Researcher: The target is an ASCH domain-containing protein from Microbacteriaceae, and the binder is an antibody Fv. Residues are numbered sequentially along each chain.

Target sequence: MSIHGRWADAILDGRKQVEFRKRRLASDIETVLVYATAPVSKIVGSFTIDRIESGSPADIWERFGHVGVIPKDEFFSYYEGAAFAFAIVVSDTERFDVPIPLDSIEPRPAVPQSFAYLPAREAIAV

Starting heavy and light chains: VH: EVKLVESGGGLVKLGGSLKLSCAASGFKVKDAIMSWVRQTPEKRLELVAAITDSPSLTYYPDTVKGLFTISRDNAKNTLYLQMSRLKSEDTALYYCTREVEGLFIFELEWYWGQGTSVTVSS VL: DIVLTQSTSSLSASLGDRVTITCRASQDLKNEFSWYQQRPDGTVKLLIYYASNLQSGVPSRFSGSGSGTDYSLTITNLEQEDIATYFCQQDFYGPPFTFGGGTKLEIK

This is the structural model for those sequences.
């Protein structure tokens, strides 16, 4: 089960205030698009990034676990063996009234295999 | 364009010290996860140090823990590897690397320098 | 540490051939697995990420497959520029990431 797929609605509903990652997202990305896989197969919303915080998994849990909408045991299972963890602090969210087709993005991205977040800078030219 | 240029390698005596540099351009080292990876004469690739963005947290494998120190100078946009008490098994080509998620979440970007050679001799 | 084993250290093939390089992991990687090309001049380039995704700018004659503990890199229609050493890598946890021992590809 992908940790990202189950929590996308929590982000767009404002319940999940941080997104936990194993890798650092590029610092010049300000807006993230939320893609829902089949059968929807469209971009259903967006959120803006306030900041990205790094630390050990234990440090990130202490600072952000209470707003991450993930059980502690699942969080530490996700990070088992990891030296670093990253928290993307969510600022503003928007759920789109009309979902956006993936092929409206230039250049056209590969279809994500699971529910995914897409950086918006060059993803929506229209 | 992202570029990583290592320098500071050379011939050094057993037990000696050496400081490697990696000049970065196209991104800010303060915002990046960076690593030093070495390739031994047997062609094996080994992670020897990693550092997070600010505030910095470091990782070292047991083989070099206490002997190598990774650091960066954000003003010079440069990554360093301080090596001490060098042993023959530290002879290697040392690469500076950066890993980041690219434009799309499933696109991994991993940048490598050309490497700087370190030879430890008796 | 997660151990990656490339059982073949050297491989010879002819231009136009199809070659397959394998890598076995000591545990399920859940496709957090990559293939790299190191050219003779030492230049290292990412080829395949997440087990099967082709990196932008890499020719379509390269492909990755496998899951769990067993992964493969396939090169079809082998060209002169494909002379290199190929490494598998896991980054299941990020650091500490590890590499396979490499497979050197030579043209007959």
């Amino acid at each position: 089960m992908s940790i990202h797929g189950r929590w996308a609605d929590a982000i767009l509903d404002g319940r999940k205030q941080v997104e936990f990652r194993k890798r650092r997202l590029a610092s010049d990305i300000e807006t993230v698009l939320v893609y829902a896989t089949a059968p929807v197969s469209k971009i259903v919303g967006s959120f803006t990034i306030d900041r990205i915080e790094s630390g050990s998994p234990a440090d990130i849990w202490e600072r952000f676990g209470h707003v991450g909408v993930i059980p502690k045991d699942e969080f530490f299972s996700y990070y088992e063996g990891a030296a670093f963890a990253f928290a993307i602090v969510v600022s503003d969210t928007e759920r789109f009234d009309v979902p956006i087709p993936l092929d409206s993005i230039e250049p056209r991205p590969a279809v994500p295999q699971s529910f995914a977040y897409l950086p918006a800078r060059e993803a929506i030219a229209v | 364009e992202v570029k990583l240029v290592e320098s500071g390698g050379g011939l050094v005596k057993l037990g000696g010290s050496l400081k490697l540099s990696c000049a970065a351009s196209g991104f800010k080292v303060k915002d990046a996860i960076m690593s030093w990876v070495r390739q031994t004469p047997e062609k094996r690739l080994e992670l020897v140090a990693a550092i997070t963005d600010s505030p910095s947290l470091t990782y070292y494998p047991d083989t070099v823990k206490g002997l190598f120190t990774i650091s960066r100078d954000n003003a010079k946009n440069t990554l360093y590897l301080q090596m001490s008490r060098l042993k023959s098994e530290d002879t290697a080509l040392y690469y500076c690397t950066r890993e980041v998620e690219g434009l799309f979440i499933f696109e991994l970007e991993w940048y490598w320098g050309q490497g700087t050679s370190v030879t430890v001799s008796s | 540490d997660i151990v990656l084993t490339q059982s073949t250290s050297s491989l010879s093939a002819s231009l136009g051939d199809r070659v397959t390089i394998t890598c076995r992991a000591s545990q399920d990687l859940k496709n957090e697995f990559s293939w790299y090309q190191q050219r003779p001049d030492g230049t290292v380039k990412l080829l395949i990420y997440y087990a099967s995704n082709l990196q932008s700018g890499v020719p379509s004659r390269f492909s990755g497959s496998g899951s769990g503990t067993d992964y493969s890199l396939t090169i079809t229609n082998l060209e002169q520029e494909d002379i290199a050493t190929y490494f598998c890598q896991q980054d299941f946890y990020g650091p500490p990431f590890t590499f396979g021992g490499g497979t050197k590809l030579e043209i007959k």

Where does the antibody sit?

Modeller: On a strongly basic strip of the target, R21 to R24, beside the aromatic pair F84 and F86 and a loop running from P107 to P119. Heavy D53, E99 and E101 and light E32 and D91 form salt bridges with the basic residues. Heavy I33, A50, T52, L57 and Y59 gather around F84 and F86, and light Y93 covers E80 to A82. The structures and the outcomes discussed here are all computational predictions from a structural model: likely, but not verified by any measurement.

Researcher: Take a variant with heavy A50G in CDR-H2, heavy G102P in CDR-H3 and light Y93E in CDR-L3. How does it compare with the start?

Modeller: It ranks far lower, so the start remains the working design. There, heavy A50 packs against F84, heavy G102 only grazes I29 and P119, and light Y93 packs on E80, G81 and A82, with its side chain H-bonded to E80's backbone. The model settles on no trustworthy pose for the variant, so its new contacts can't be read. E93 would place a negative charge near the target's own E80, a plausible problem, but the three mutations aren't separated.

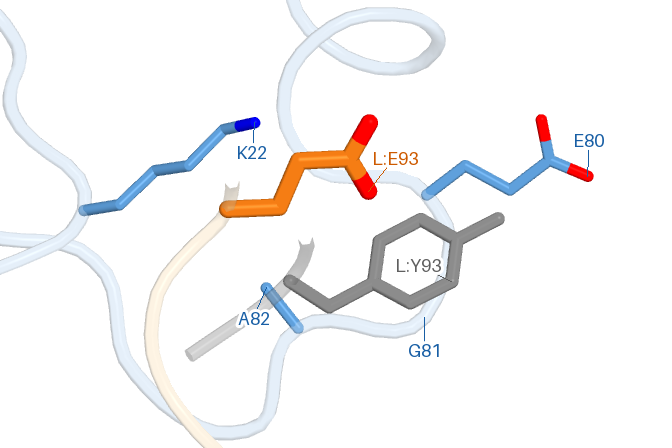
Light Y93E near target residues K22, E80, G81 and A82, with the old side chain gray, the new one orange and the target blue. The close-ups each come from a single predicted structure, whose polar contacts are dashed; some don't hold up in repeat predictions, and the text doesn't count them.

Researcher: Next, heavy I33V in CDR-H1 with heavy F104V in CDR-H3?

Modeller: This variant ranks higher and becomes the working design. V33 keeps I33's packing on R24 and F86 and adds F84; a nonpolar side chain probably suits those two rings. F104 packs on P109 and L118, whereas V104 has no steady contact. The contacts don't explain why that loss is tolerated.

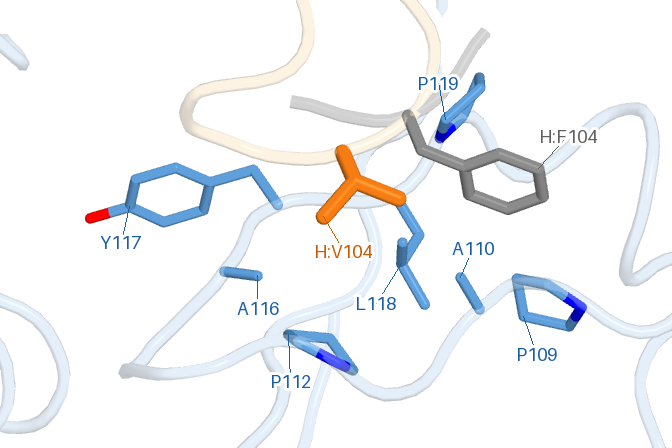
Heavy F104V beside target residues P109, P112, Y117, L118 and P119.

Researcher: At the same CDR-H1 position, what about heavy V33E, joined by heavy I51L in CDR-H2?

Modeller: That is expected to be a weaker binder, and the working design stands. E33 still packs on F84 and F86 but loses R24, while L51 grazes F84 just as I51 does. A charged side chain against two phenylalanines is probably a poor match, though I51L's share is unknown.

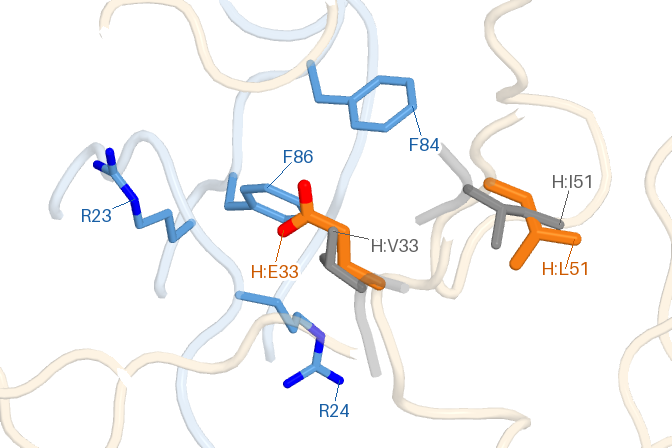
Heavy V33E and I51L near target residues R23, R24, F84 and F86.

Researcher: And heavy V104T with heavy L108Y, both in CDR-H3?

Modeller: It ranks about level, so neither mutation is kept. T104 touches Y117 and P119 lightly where V104 has no steady partner, and Y108 grazes R23 as L108 does. Nearby, heavy F106 gains packing on P109, but heavy E101 loses a backbone-to-backbone H-bond with R24. Such slight contacts at 104 and 108 may simply leave little to change.

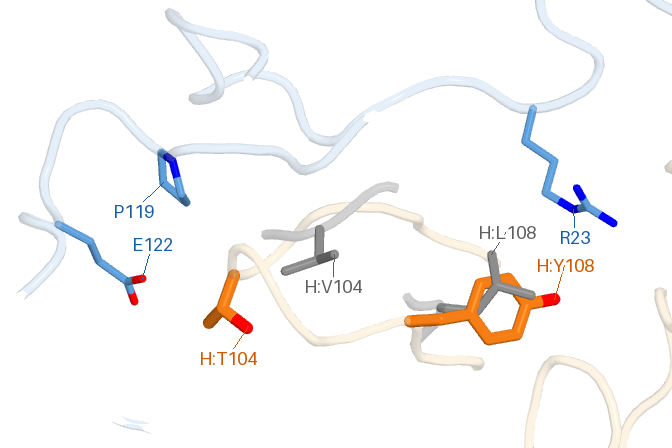
Heavy V104T and L108Y near target residues R23, P119 and E122, with the old binder laid onto the new pose.

Researcher: Consider heavy V100L in CDR-H3, light Y50H in CDR-L2 and light D91V in CDR-L3.

Modeller: No real difference is predicted, and the working design is unchanged. L100 keeps V100's packing on A26 and adds R24, although heavy V33 loses R24. H50 only brushes R23, where Y50 packs on it. V91 gives up D91's salt bridge with R23 but keeps the backbone H-bond to it. Heavy E99 and light E32 also pair with R23, which may cushion the lost charge.

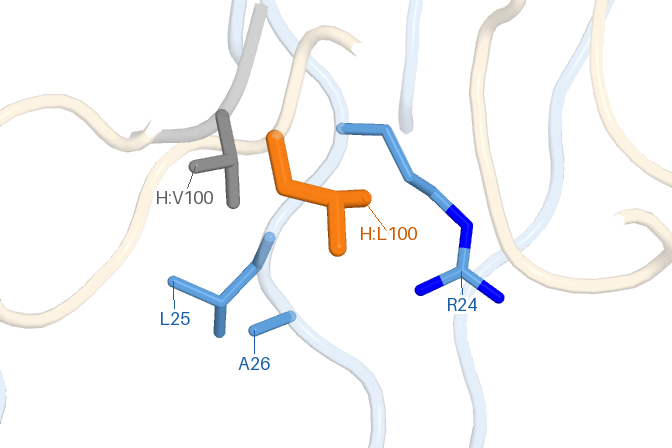
Heavy V100L beside target residues R24, L25 and A26.

Researcher: Now heavy I105Y and heavy F106Y in CDR-H3, plus light P95A in CDR-L3?

Modeller: The variant ranks higher, and all three mutations carry forward. I105 packs on A116; Y105 instead packs on H4 and R21 and forms a backbone-to-backbone H-bond with F115. F106 barely reaches R21 and S114, while Y106 packs on Q113. A95 retains P95's packing on F84 and backbone pairing with A83. Heavy E101 loses a backbone H-bond with A26. The CDR-H3 contacts broaden, but nothing isolates which mutation helps.

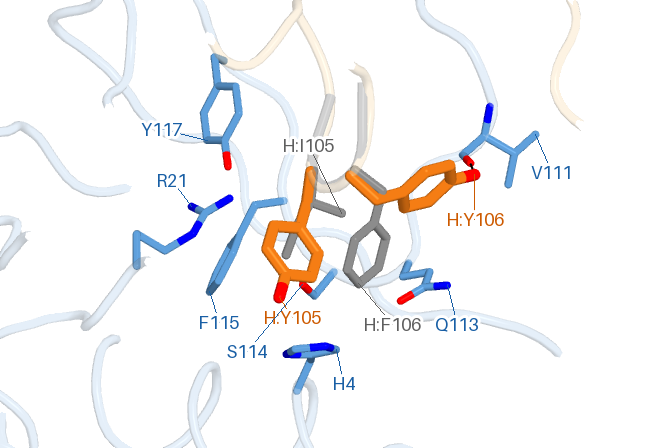
Heavy I105Y and F106Y near target residues H4, R21, Q113, F115 and Y117.

Researcher: What of heavy L57S in CDR-H2 with heavy Y105K in CDR-H3?

Modeller: It comes out roughly equal, so L57 and Y105 stay. S57 still packs on G55 and F84 but drops S56. K105 packs on R21 despite their like charges, and loses H4 and the F115 backbone pairing. Heavy D53 loses its H-bond to the target's S54 and heavy E101 its H-bond to Y117. Heavy T52 gains an H-bond and packing at S54, and E101 regains its backbone bond with A26; those gains may offset the losses.

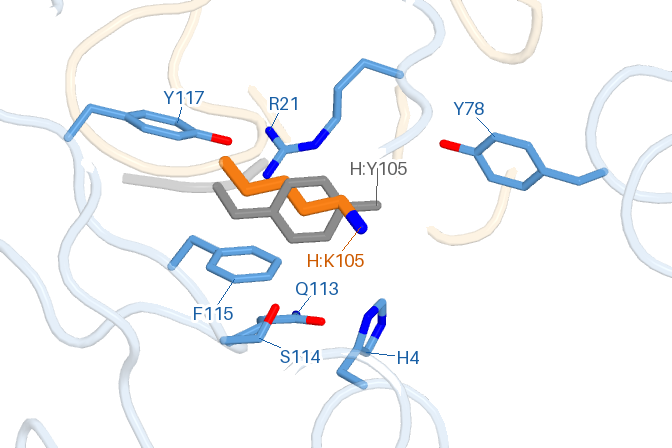
Heavy Y105K near target residues H4, R21, F115 and Y117.

Researcher: Staying in CDR-H2, how do heavy D53R and heavy P55N do together?

Modeller: Far worse: this is expected to be a much weaker binder, and the working design holds. D53 packs on R24, forms a salt bridge with it and H-bonds to S54; P55 only grazes S54. The variant has no reliable pose to compare. R53 would bring positive charge towards the target's R24, so repulsion is a likely reason, with P55N's part unresolved.

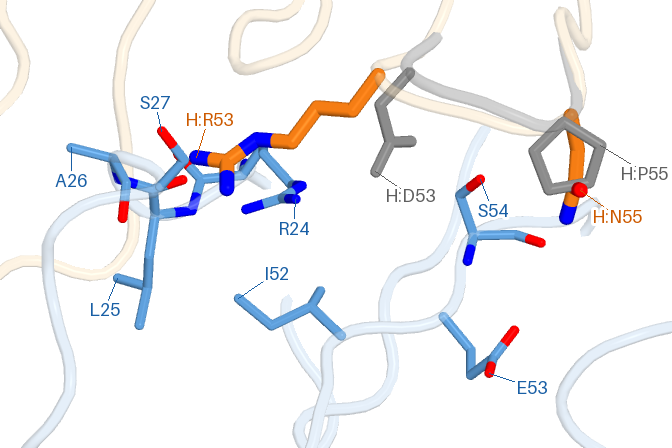
Heavy D53R and P55N near target residues R24, S27 and S54, with the variant laid onto the earlier design's pose.

Researcher: Then heavy L57A in CDR-H2 and heavy Y105T in CDR-H3?

Modeller: About the same rank, and neither is adopted. A57 keeps G55 and F84 without S56. T105 trades Y105's contacts with H4 and R21 for packing on Y117, and its side chain H-bonds to F115's backbone. Heavy T52 again gains S54, and E101 the backbone bond with A26. Even a small side chain at 57 reaches F84, which may explain the tolerance there.

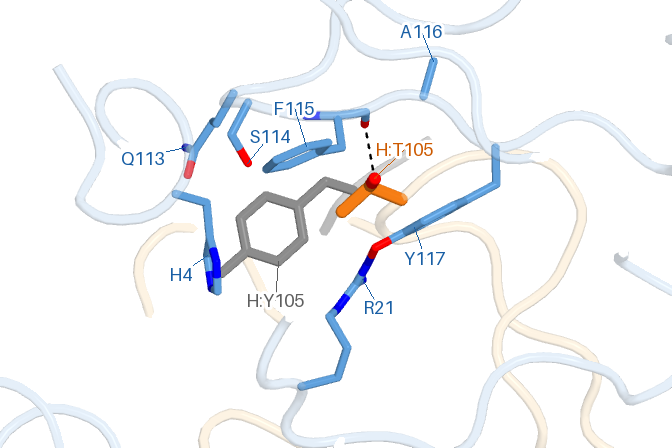
Heavy Y105T near target residues H4, R21, F115 and Y117.

Researcher: A variant with heavy D53Y in CDR-H2, heavy V100L in CDR-H3 and light G94Y in CDR-L3?

Modeller: It ranks far lower and is set aside, despite plenty of contacts. Y53 packs on R24 and S54 and H-bonds to R24, to the backbone of the target's I52 and, through its own backbone, to S54. L100 keeps A26, and Y94 packs on F84 where G94 merely grazes K22. Light Y93 gains an H-bond to E80's backbone and heavy L103 gains I29, but heavy D31 loses S27. Losing D53's negative charge opposite R24 is a plausible cause, though the mutations come together.

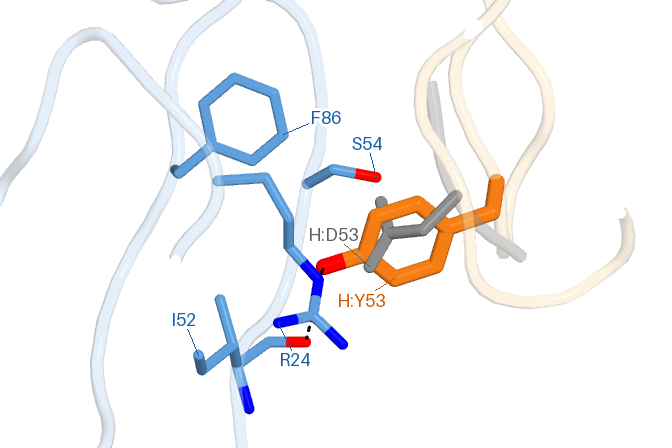
Heavy D53Y beside target residues R24, I52, S54 and F86.

Researcher: How about heavy D31Q in CDR-H1, heavy I51F in CDR-H2 and light P96K in CDR-L3?

Modeller: This one ranks lower, leaving the working design in place. Q31 keeps D31's packing on S27 and adds an H-bond, F51 still just grazes F84, and K96 packs on G81 and A83 and H-bonds to G81's backbone. Elsewhere, heavy E101 loses L25 and its H-bond to Y117 while gaining R21, L103 gains I29, and Y106 loses Q113. The direct contacts don't explain the drop; a net shift towards positive charge may suit this basic site poorly.

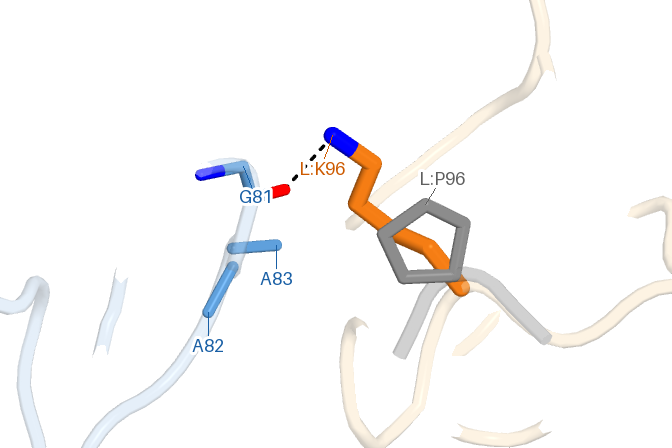
Light P96K near target residues G81, A82 and A83.

Researcher: And heavy V29F in CDR-H1 with light Y93S in CDR-L3?

Modeller: Here the variant is expected to be a stronger binder, and it becomes the working design. F29 has no steady target contact, and neither does V29. Y93 packs on E80, G81 and A82; S93 packs only on A82, but its side chain H-bonds to E80's backbone. Heavy E101 loses L25. A small, uncharged polar residue plausibly suits the spot beside E80, yet F29 could also contribute indirectly.

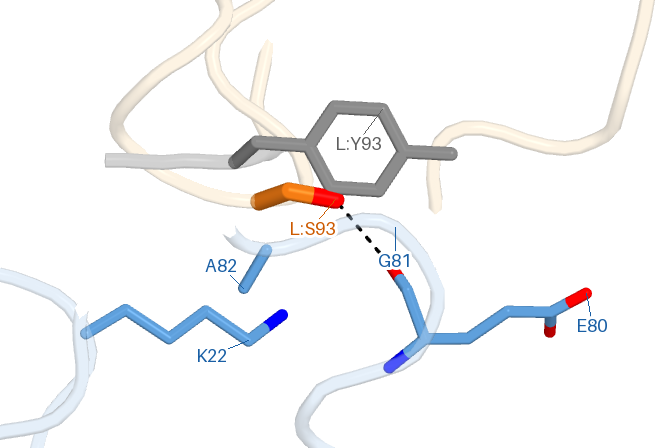
Light Y93S near target residues K22, E80, G81 and A82.

Researcher: Back in CDR-H3, heavy V104R with heavy Y105T?

Modeller: Little changes in rank, so both stay out. V104 now packs on P109 and P112, whereas R104 only skims A110 and Y117. Y105 packs on H4, R21 and F115 and pairs with F115's backbone; T105 keeps just a side-chain H-bond to that backbone. Heavy E101 swaps R23 for L25, and L108 loses R23. These contacts probably carry little of the predicted binding.

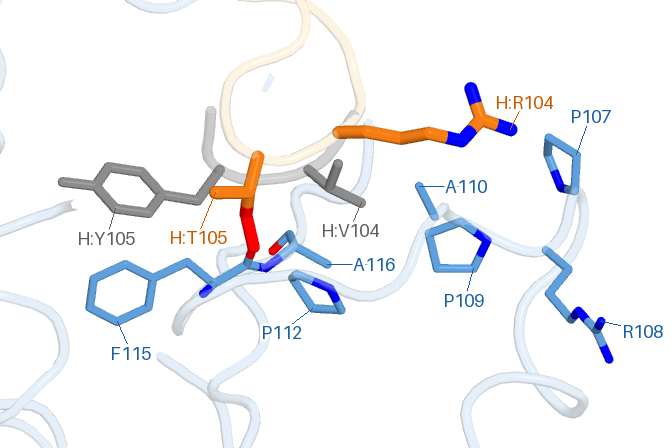
Heavy V104R and Y105T near target residues P109, A110, P112 and F115.

Researcher: What about heavy Y105G beside heavy Y106F?

Modeller: Again the ranking barely moves, and the working design is kept. G105 only touches F115 and Y117 lightly, giving up Y105's packing and backbone pairing. F106 packs on P112 instead of Y106's Q113, and L108 loses R23. Nonpolar packing between F106 and P112 may compensate in part.

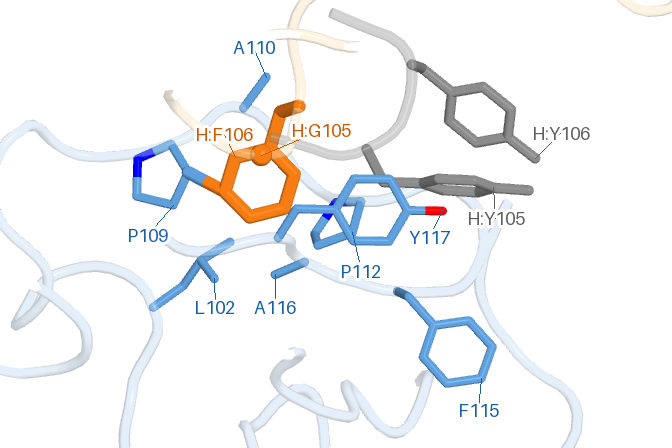
Heavy Y105G and Y106F near target residues P109, P112, F115 and Y117, with the old binder laid onto the new pose.

Researcher: And heavy S54I with heavy L57N, both in CDR-H2?

Modeller: They leave the variant on a par with the working design, which is retained. I54 grazes the target's S54, as heavy S54 does. N57 loses S56 but keeps G55 and F84, and its side chain H-bonds to G55's backbone, which may offset the lost packing. Heavy D53 loses its salt bridge with R24, and E101 swaps R23 for L25.

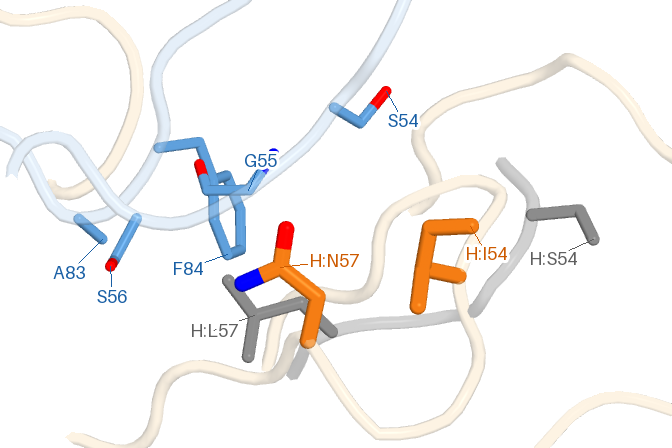
Heavy S54I and L57N near target residues S54, G55, S56 and F84.

Researcher: Which design leads overall?

Modeller: The one that brought in heavy F29 and light S93, on top of heavy V33, V104, Y105 and Y106 and light A95. It ranks far higher than the start, with moderate confidence in its modelled interface.

Final heavy and light chains: VH: EVKLVESGGGLVKLGGSLKLSCAASGFKFKDAVMSWVRQTPEKRLELVAAITDSPSLTYYPDTVKGLFTISRDNAKNTLYLQMSRLKSEDTALYYCTREVEGLVYYELEWYWGQGTSVTVSS VL: DIVLTQSTSSLSASLGDRVTITCRASQDLKNEFSWYQQRPDGTVKLLIYYASNLQSGVPSRFSGSGSGTDYSLTITNLEQEDIATYFCQQDFSGAPFTFGGGTKLEIK

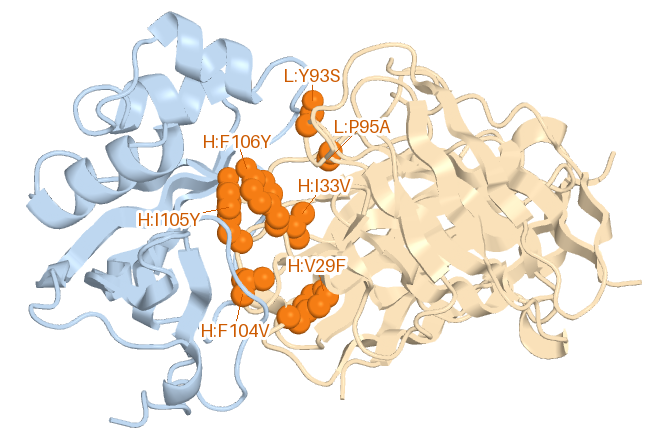
The whole final complex, with the target pale blue, the binder pale orange and the side chains that differ from the start as orange spheres.

Researcher: So what does this target want from a binder?

Modeller: The predictions favor negative charge facing R21 to R24. Heavy D53 is the clearest case: R and Y there both rank far lower, though always alongside other mutations, and the salt bridge itself can vanish without cost. Heavy E99 and E101 and light E32 fit the same pattern but are never mutated; light D91 looks less critical.

Around F84 and F86, they favor a compact nonpolar residue at heavy 33 and disfavor an acid. Heavy 57 accepts L, S, A or N. At light 93, S looks suitable and Y workable, while E beside E80 is best avoided. Light 95 keeps its contacts as P or A.

Heavy 104 to 106 are forgiving: several quite different side chains rank alike, so Y105 isn't shown to be essential. Positive charge opposite R24, at heavy 53, is the main thing to avoid, although K105 and R104 are tolerated in CDR-H3. Extra contacts alone don't promise a better predicted binder.